Target, a DUF2442 domain-containing protein from Anaerolinea (possibly one domain of it): MSTLVNEIQQARAQSVRITEDMLVVELTDGRVISVPLAWYPRLWYGSESERAHFEIIGEGEYIHWPELDEDLSVSGILKGRRSLENPESLKKWLAKRQK

Starting design, a 94-residue minibinder: QQERERNQRNRKNREALLRLLRRLRKRAKKAAEEEPDDEEIRELLEEVEDFEKSFEKAFNSEEMAKNYSKYTRQFFELLQRFKRFERRVDARDQ

Modelled complex:
Amino acid sequence: MSTLVNEIQQARAQSVRITEDMLVVELTDGRVISVPLAWYPRLWYGSESERAHFEIIGEGEYIHWPELDEDLSVSGILKGRRSLENPESLKKWLAKRQK
Amino acid sequence: QQERERNQRNRKNREALLRLLRRLRKRAKKAAEEEPDDEEIRELLEEVEDFEKSFEKAFNSEEMAKNYSKYTRQFFELLQRFKRFERRVDARDQ
Repeated sequence: MSTLVNEIQQARAQSVRITEDMLVVELTDGRVISVPLAWYPRLWYGSESERAHFEIIGEGEYIHWPELDEDLSVSGILKGRRSLENPESLKKWLAKRQK
Repeated sequence: QQERERNQRNRKNREALLRLLRRLRKRAKKAAEEEPDDEEIRELLEEVEDFEKSFEKAFNSEEMAKNYSKYTRQFFELLQRFKRFERRVDARDQ
């Protein structure tokens, strides 16, 4: 019972899809979350193939995109947390992908 | 039948997390070698290595099965600390 406070709000992803401008996550409890894709620049700049290549891990608590090196917590998405990646980190990452 | 399928999914989830944790350790080790005077990355590497050992020891335990969310949360916190370190170093190099 040590985690009771967060268990009823512990969000678990069932499916993920990305539209032109939204990240859409369906939860196991039936909720659907849609947030701006631009909140996560690595997803924004990722190709359609790279975006589609994800793993739902931690029994649905996290989403991992191996080609983009992006990891999102589903509870974080629910809380409105955005990427904190600074412009220089993003620039370096984008430069590495182009080579 | 349903229990068997759930146990297989649970094991696959633990294996995936361990794979990601080992990758984080490798990244943190490389970063510590590149920034030998940085105390934050040195401490983070030690914590990641200790967590990896704990995760491996507990992999098949009842404690892991009962508290899996705690382990996944700890992994994600270590990962976010590593990403914050990367952002700090990138900003410094500007």

The site on the target spanned a stretch of strands carrying Ile57, Tyr62 and His64 among the acidic Glu55, Glu61, Asp69 and Asp71, and continued to a loop and helix from Leu84 to Lys92. The binder's first helix met the acids with arginines, while its third helix ran along the site, setting Phe76 against the strands. Every structure and outcome here is a model prediction, so experiments might tell a different story.

## Candidate 1: A16R

A16R, in the binder's first helix, outperformed the starting design in silico by a wide margin. Ala16 had made no lasting contact, whereas Arg16 lay against the target's Ile57. The longer side chain probably helped by reaching this hydrophobic residue, and a positive charge plausibly suited the acidic surroundings. Although the binder's Asp90 lost a hydrogen bond to target Ser89, this became the parent sequence.

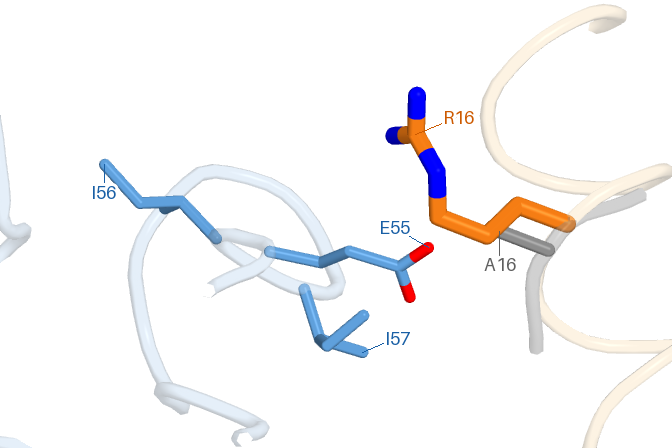
A16R beside Glu55, Ile56 and Ile57, with the old side chain in gray, the new one in orange and target residues in blue. Throughout, dashed lines are the polar contacts of just the one model drawn; the text goes by what most predictions agree on, which may be fewer bonds.

## Candidate 2: T72A

With T72A in the third helix, the binder was far less likely to bind, by the model. Thr72 had rested on the target's Gly58, but alanine only grazed Gly58 and Tyr62. The binder's Tyr68 also came away from target Glu59, though Asp90 regained its bond to Ser89. Trimming the side chain may have left this region underfilled, with nothing nearby to compensate. The parent sequence stayed.

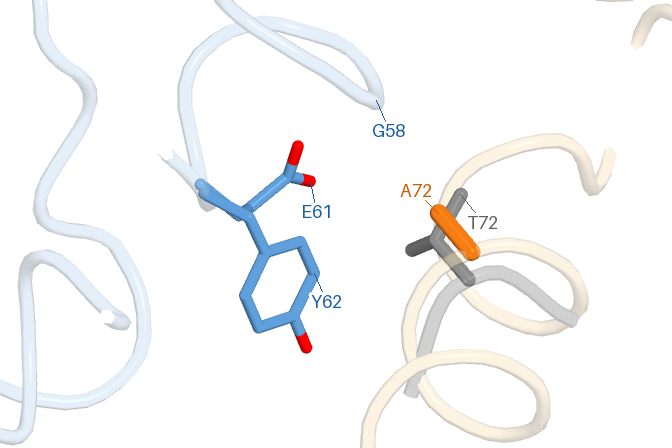
T72A with the target's Gly58, Glu61 and Tyr62.

## Candidate 3: T72A, F75W and D93S

Together, T72A, F75W and D93S were computed to be favorable. All three lay in the third helix. Phe75 had lacked a stable contact, but Trp75 reached the target's Ile57 and Tyr62, and Ala72 now settled against Tyr62. Ser93 made a hydrogen bond to target Lys92, where Asp93 had held nothing consistently, and the bond from Asp90 to Ser89 returned.

Since T72A alone had been costly, its companions evidently made up for it. The large tryptophan ring, a helical turn away, may have supplied the missing packing, but its share cannot be separated from that of Ser93. All three substitutions were carried forward.

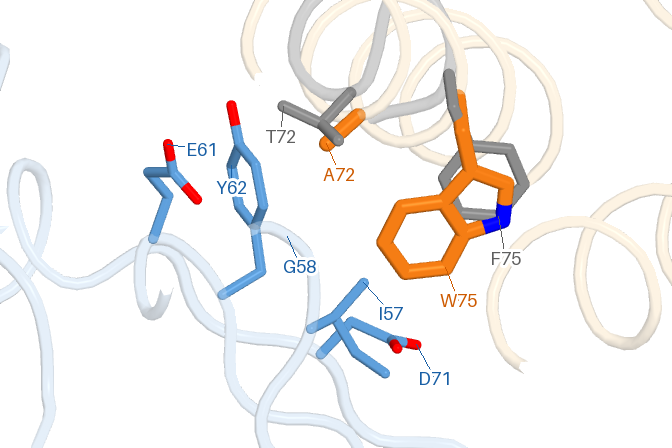
T72A and F75W with the target's Ile57, Gly58, Glu61, Tyr62 and Asp71.

## Candidate 4: F55V, L79V and R87W

The combination of F55V, L79V and R87W outperformed the parent sequence in silico. Position 55, in the second helix, stayed clear of the target, and Val79 leaned on target Asp71 as leucine had. Trp87 kept the arginine's packing on target Leu84 and Glu85, extended it to Ser89, and retained the backbone hydrogen bond with Asn86.

Elsewhere, the binder's Trp75 reached His64 and Lys83 gained a salt bridge to Glu70, while Arg16 and Ser69 lost contacts with Glu55 and Glu59, respectively. A broad ring seems well suited to covering the loop around Leu84, though no substitution was isolated. This became the parent sequence.

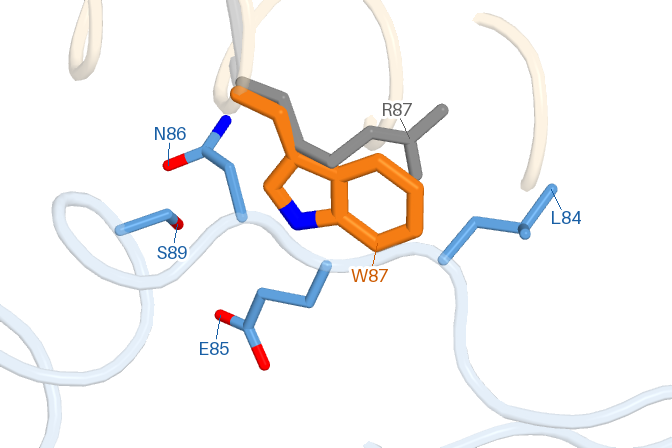
R87W with the target's Leu84, Glu85, Asn86 and Ser89.

## Candidate 5: R16L, Y68F and K83Y

R16L, Y68F and K83Y were computed to be strongly unfavorable as a set. Leu16 still touched the target's Ile57, along with Glu55. Phe68 lay on Ile57 and Gly58 but lost the tyrosine's hydrogen bond to the Gly58 backbone. Tyr83 turned to Leu84 and Glu85, giving up the lysine's salt bridges with Glu70 and Asp71 and its hydrogen bond to the Asp69 backbone.

The binder's Trp87 also lost Leu84, and its Arg27 came near the like-charged target Arg42. Removing positive charges from an acidic site is a plausible cause, but the blame could be shared. None was kept.

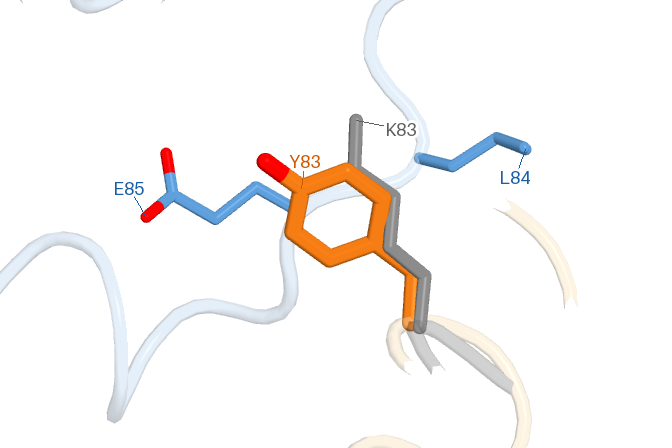
K83Y near the target's Leu84 and Glu85, with the old binder overlaid on the new pose.

## Candidate 6: K12R

K12R made no clear difference in silico. This first-helix position kept its charge and engaged the target with neither side chain, and the parent sequence was retained.

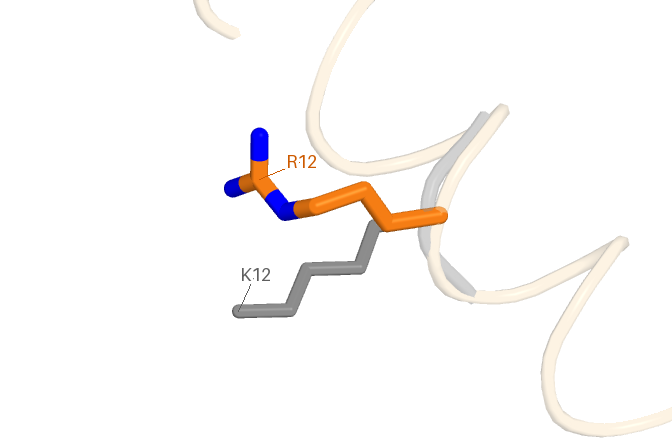
K12R, with no target residue close enough to draw.

## Candidate 7: R23A, W87F and A91M

After R23A, W87F and A91M, the binder was about as likely to bind as before, by the model. Arg23 had only brushed the target's His64 and Pro66, so alanine gave up little. Phe87 reproduced the tryptophan's contacts, suggesting that either aromatic ring could cover the loop. Met91 reached target Asn86, and the binder's Arg16 gained a salt bridge to Glu55, but these additions brought no net benefit and the set was dropped.

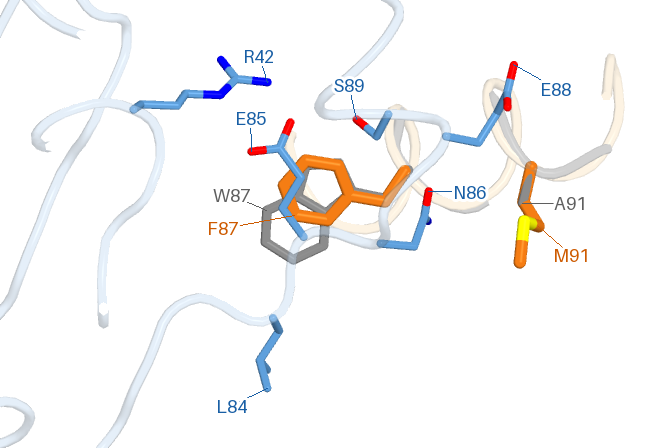
W87F and A91M with the target's Arg42, Leu84, Glu85, Asn86, Glu88 and Ser89.

## Candidate 8: S54G

S54G was computed to be neutral. Glycine can destabilize a helix, but no penalty appeared at this second-helix position away from the interface. Ser54 stayed.

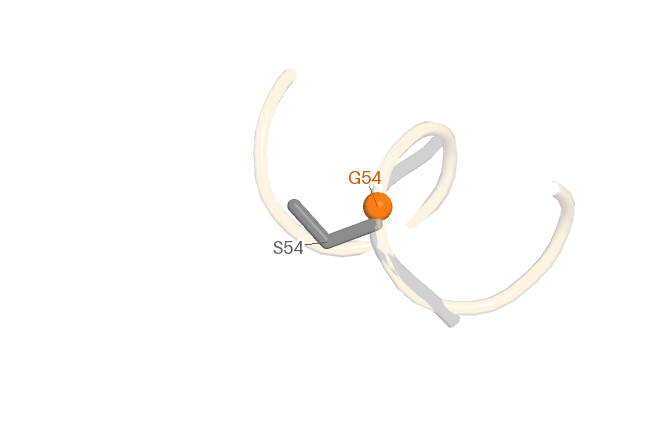
S54G, with no target residue within drawing range.

## Candidate 9: Q94N

Q94N performed on a par with the parent sequence in silico and was not adopted. The binder's terminal residue had no persistent target contact in the parent sequence, and shortening it created none.

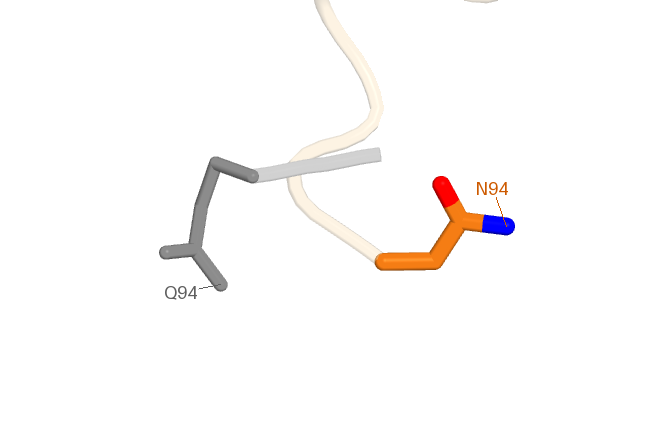
Q94N, with the old binder overlaid on the new pose and no target residue near enough to show.

## Candidate 10: R9P, R16M and Q80I

R9P, R16M and Q80I left the modelled likelihood of binding roughly unchanged. Pro9 gave up a glancing touch on the target's Glu59, and Ile80 skimmed Asp71 just as glutamine had. Met16 lay against Ile57 and Glu55, hinting that reach might matter more than charge at this position. The binder's Lys83 traded its Glu70 salt bridge for one with Asp69, and Trp75 lost His64 and Asp71. The parent sequence stood.

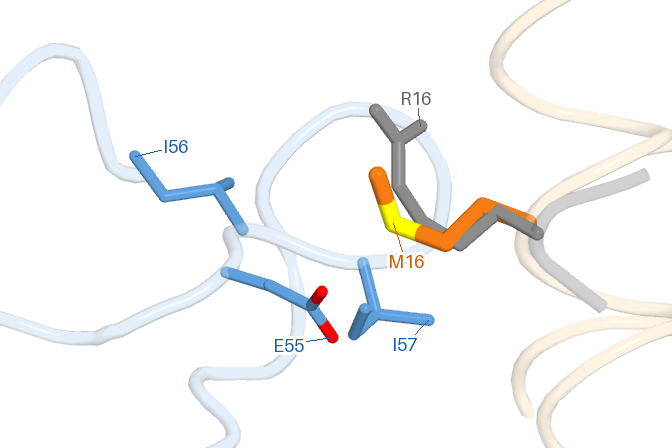
R16M with the target's Glu55, Ile56 and Ile57.

## Candidate 11: R16Q, Y68R and A72F

The trio R16Q, Y68R and A72F was computed to be about neutral. Gln16 kept the contact with target Ile57 and added hydrogen bonds to Glu55 and the Gly58 backbone. Arg68 exchanged the tyrosine's hold on Gly58 for salt bridges with Glu59 and Glu61, but also approached the target's positive Arg12. Phe72 covered Gly58 as well as Tyr62, while the binder's Trp75 lost His64. Gains and losses may have cancelled, and nothing was carried forward.

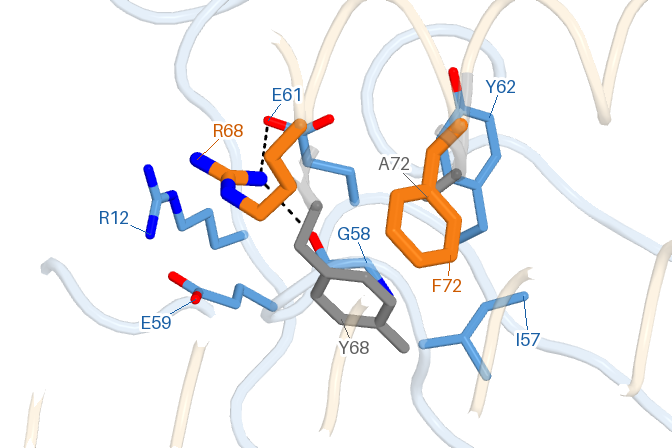
Y68R and A72F with the target's Arg12, Ile57, Gly58, Glu59, Glu61 and Tyr62.

## Candidate 12: F76L

F76L badly underperformed the parent sequence in silico. In the middle of the third helix, Phe76 had spread across the target's Tyr62, Asp71, Leu72 and Ser73. Leucine kept Tyr62 and Asp71 but fell short of the others, and the neighboring Trp75 lost Asp71. Hydrophobicity alone was apparently insufficient, as this patch seemed to need the length and flat face of the ring. Phe76 remained.

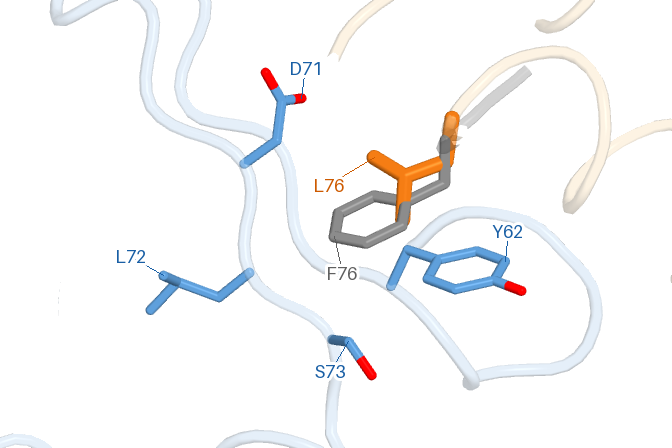
F76L with the target's Tyr62, Asp71, Leu72 and Ser73.

## Candidate 13: Q8A

Q8A neither helped nor hurt in silico. Early in the first helix, neither glutamine nor alanine held on to the target, so the parent sequence was kept.

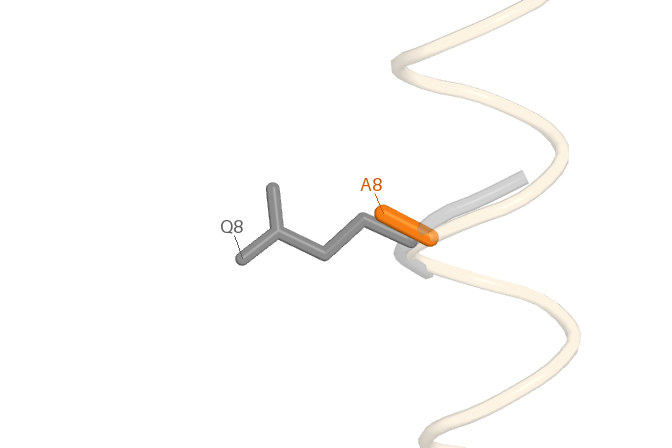
Q8A, with no target residue close enough to appear.

## Candidate 14: K29R

With K29R, binding was no more or less likely, by the model. The swap preserved a positive charge at a first-helix position outside the interface, and it was not retained.

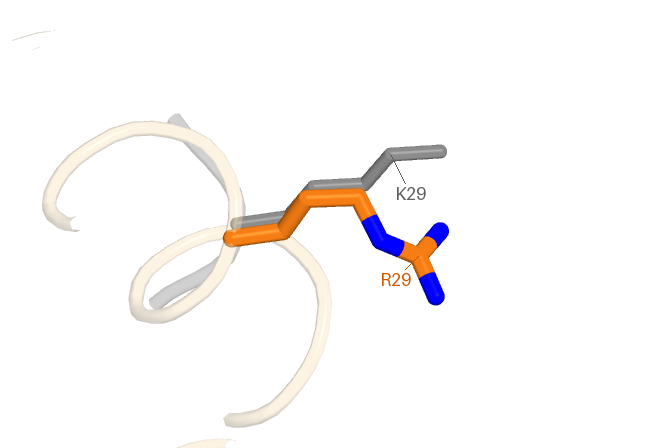
K29R, with no target residue near enough to be drawn.

## Candidate 15: R27E, Y68A and F76S

R27E, Y68A and F76S made the binder much less likely to bind, by the model, and it adopted a different pose. Glu27 lost the arginine's salt bridge to target Asp69. Ala68 left Gly58 for Tyr45, and Ser76 sat against Pro36, away from the phenylalanine's strand patch. Given the F76L result, losing that ring probably contributed, though the charge reversal and the missing tyrosine may have too. The set was discarded.

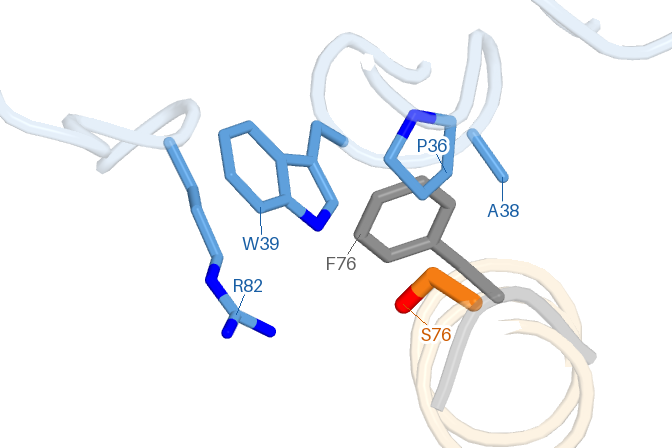
F76S with the target's Pro36, Ala38, Trp39 and Arg82, the old binder overlaid on the new pose.

## Candidate 16: R19M, A72V and D90M

R19M, A72V and D90M together underperformed in silico. Met19 lost the salt bridge to the target's Glu55. Met90 lay against Ser89 and Lys96 and kept a backbone hydrogen bond with Lys92, but lacked the aspartate's salt bridge to Lys92 and hydrogen bond to Ser89. Val72 added contact with Gly58, while the binder's Leu20 and Trp75 both slipped off His64 and Trp75 also left Asp71. The lost charge pairs are a reasonable explanation, though neither was tested alone. The parent sequence was unchanged.

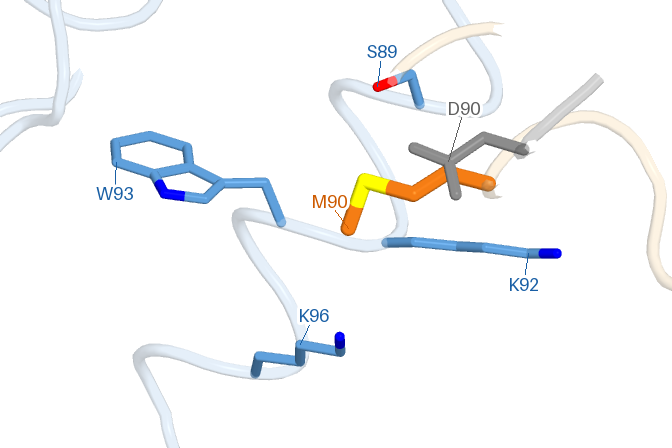
D90M with the target's Ser89, Lys92, Trp93 and Lys96.

## Candidate 17: R23E

R23E was computed to have little net effect. Arg23 had made only fleeting contact with the target's His64 and Pro66, and glutamate made no lasting one, which probably explains why reversing the charge was tolerated. The binder's Arg16 gained a salt bridge to Glu55, while Trp75 lost His64. The substitution was not kept.

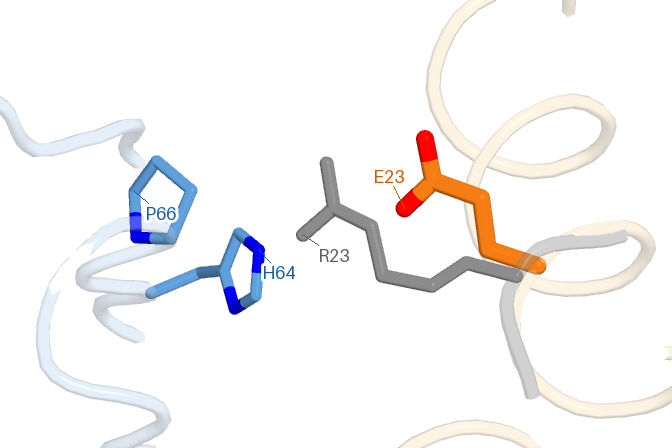
R23E with the target's His64 and Pro66.

## What this target wants from a binder

The best design was candidate 4, carrying A16R, F55V, T72A, F75W, L79V, R87W and D93S. It far outperformed the start in silico, and its interface was predicted with confidence.

Final sequence: QQERERNQRNRKNRERLLRLLRRLRKRAKKAAEEEPDDEEIRELLEEVEDFEKSVEKAFNSEEMAKNYSKYARQWFELVQRFKRFEWRVDARSQ

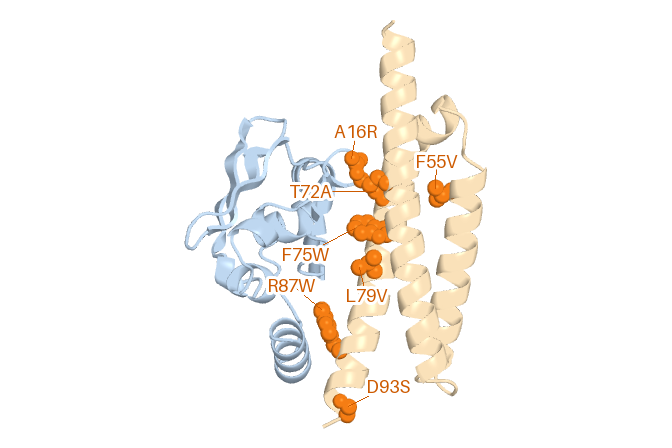
The final complex, with the target in pale blue, the binder in pale orange and side chains that differ from the start as orange spheres.

The predictions favor an aromatic center on the binder's third helix. Phe76, covering the target from Tyr62 across to Leu72 and Ser73, had the clearest support. Beside it, Trp75 spanned Ile57, Tyr62 and His64, and either tryptophan or phenylalanine at 87 covered the Leu84 loop. On the first helix, position 16 benefited from a side chain long enough to reach Ile57, with arginine the only one tested alone.

Around that center, the predictions favor complementary charges: the binder's Arg19, Arg27 and Lys83 facing the target's acids, and Asp90 facing Lys92. Position 68 fared best with a polar group, either tyrosine or arginine. These preferences rest on combined substitutions and are less certain.

The changes to avoid, by the model, are shrinking Phe76, trimming position 72 without compensating nearby, and replacing several charge-paired residues with uncharged ones. Substitutions at positions with little or no target contact, such as 8, 12, 23, 29, 54 and 94, left predicted binding about where it was.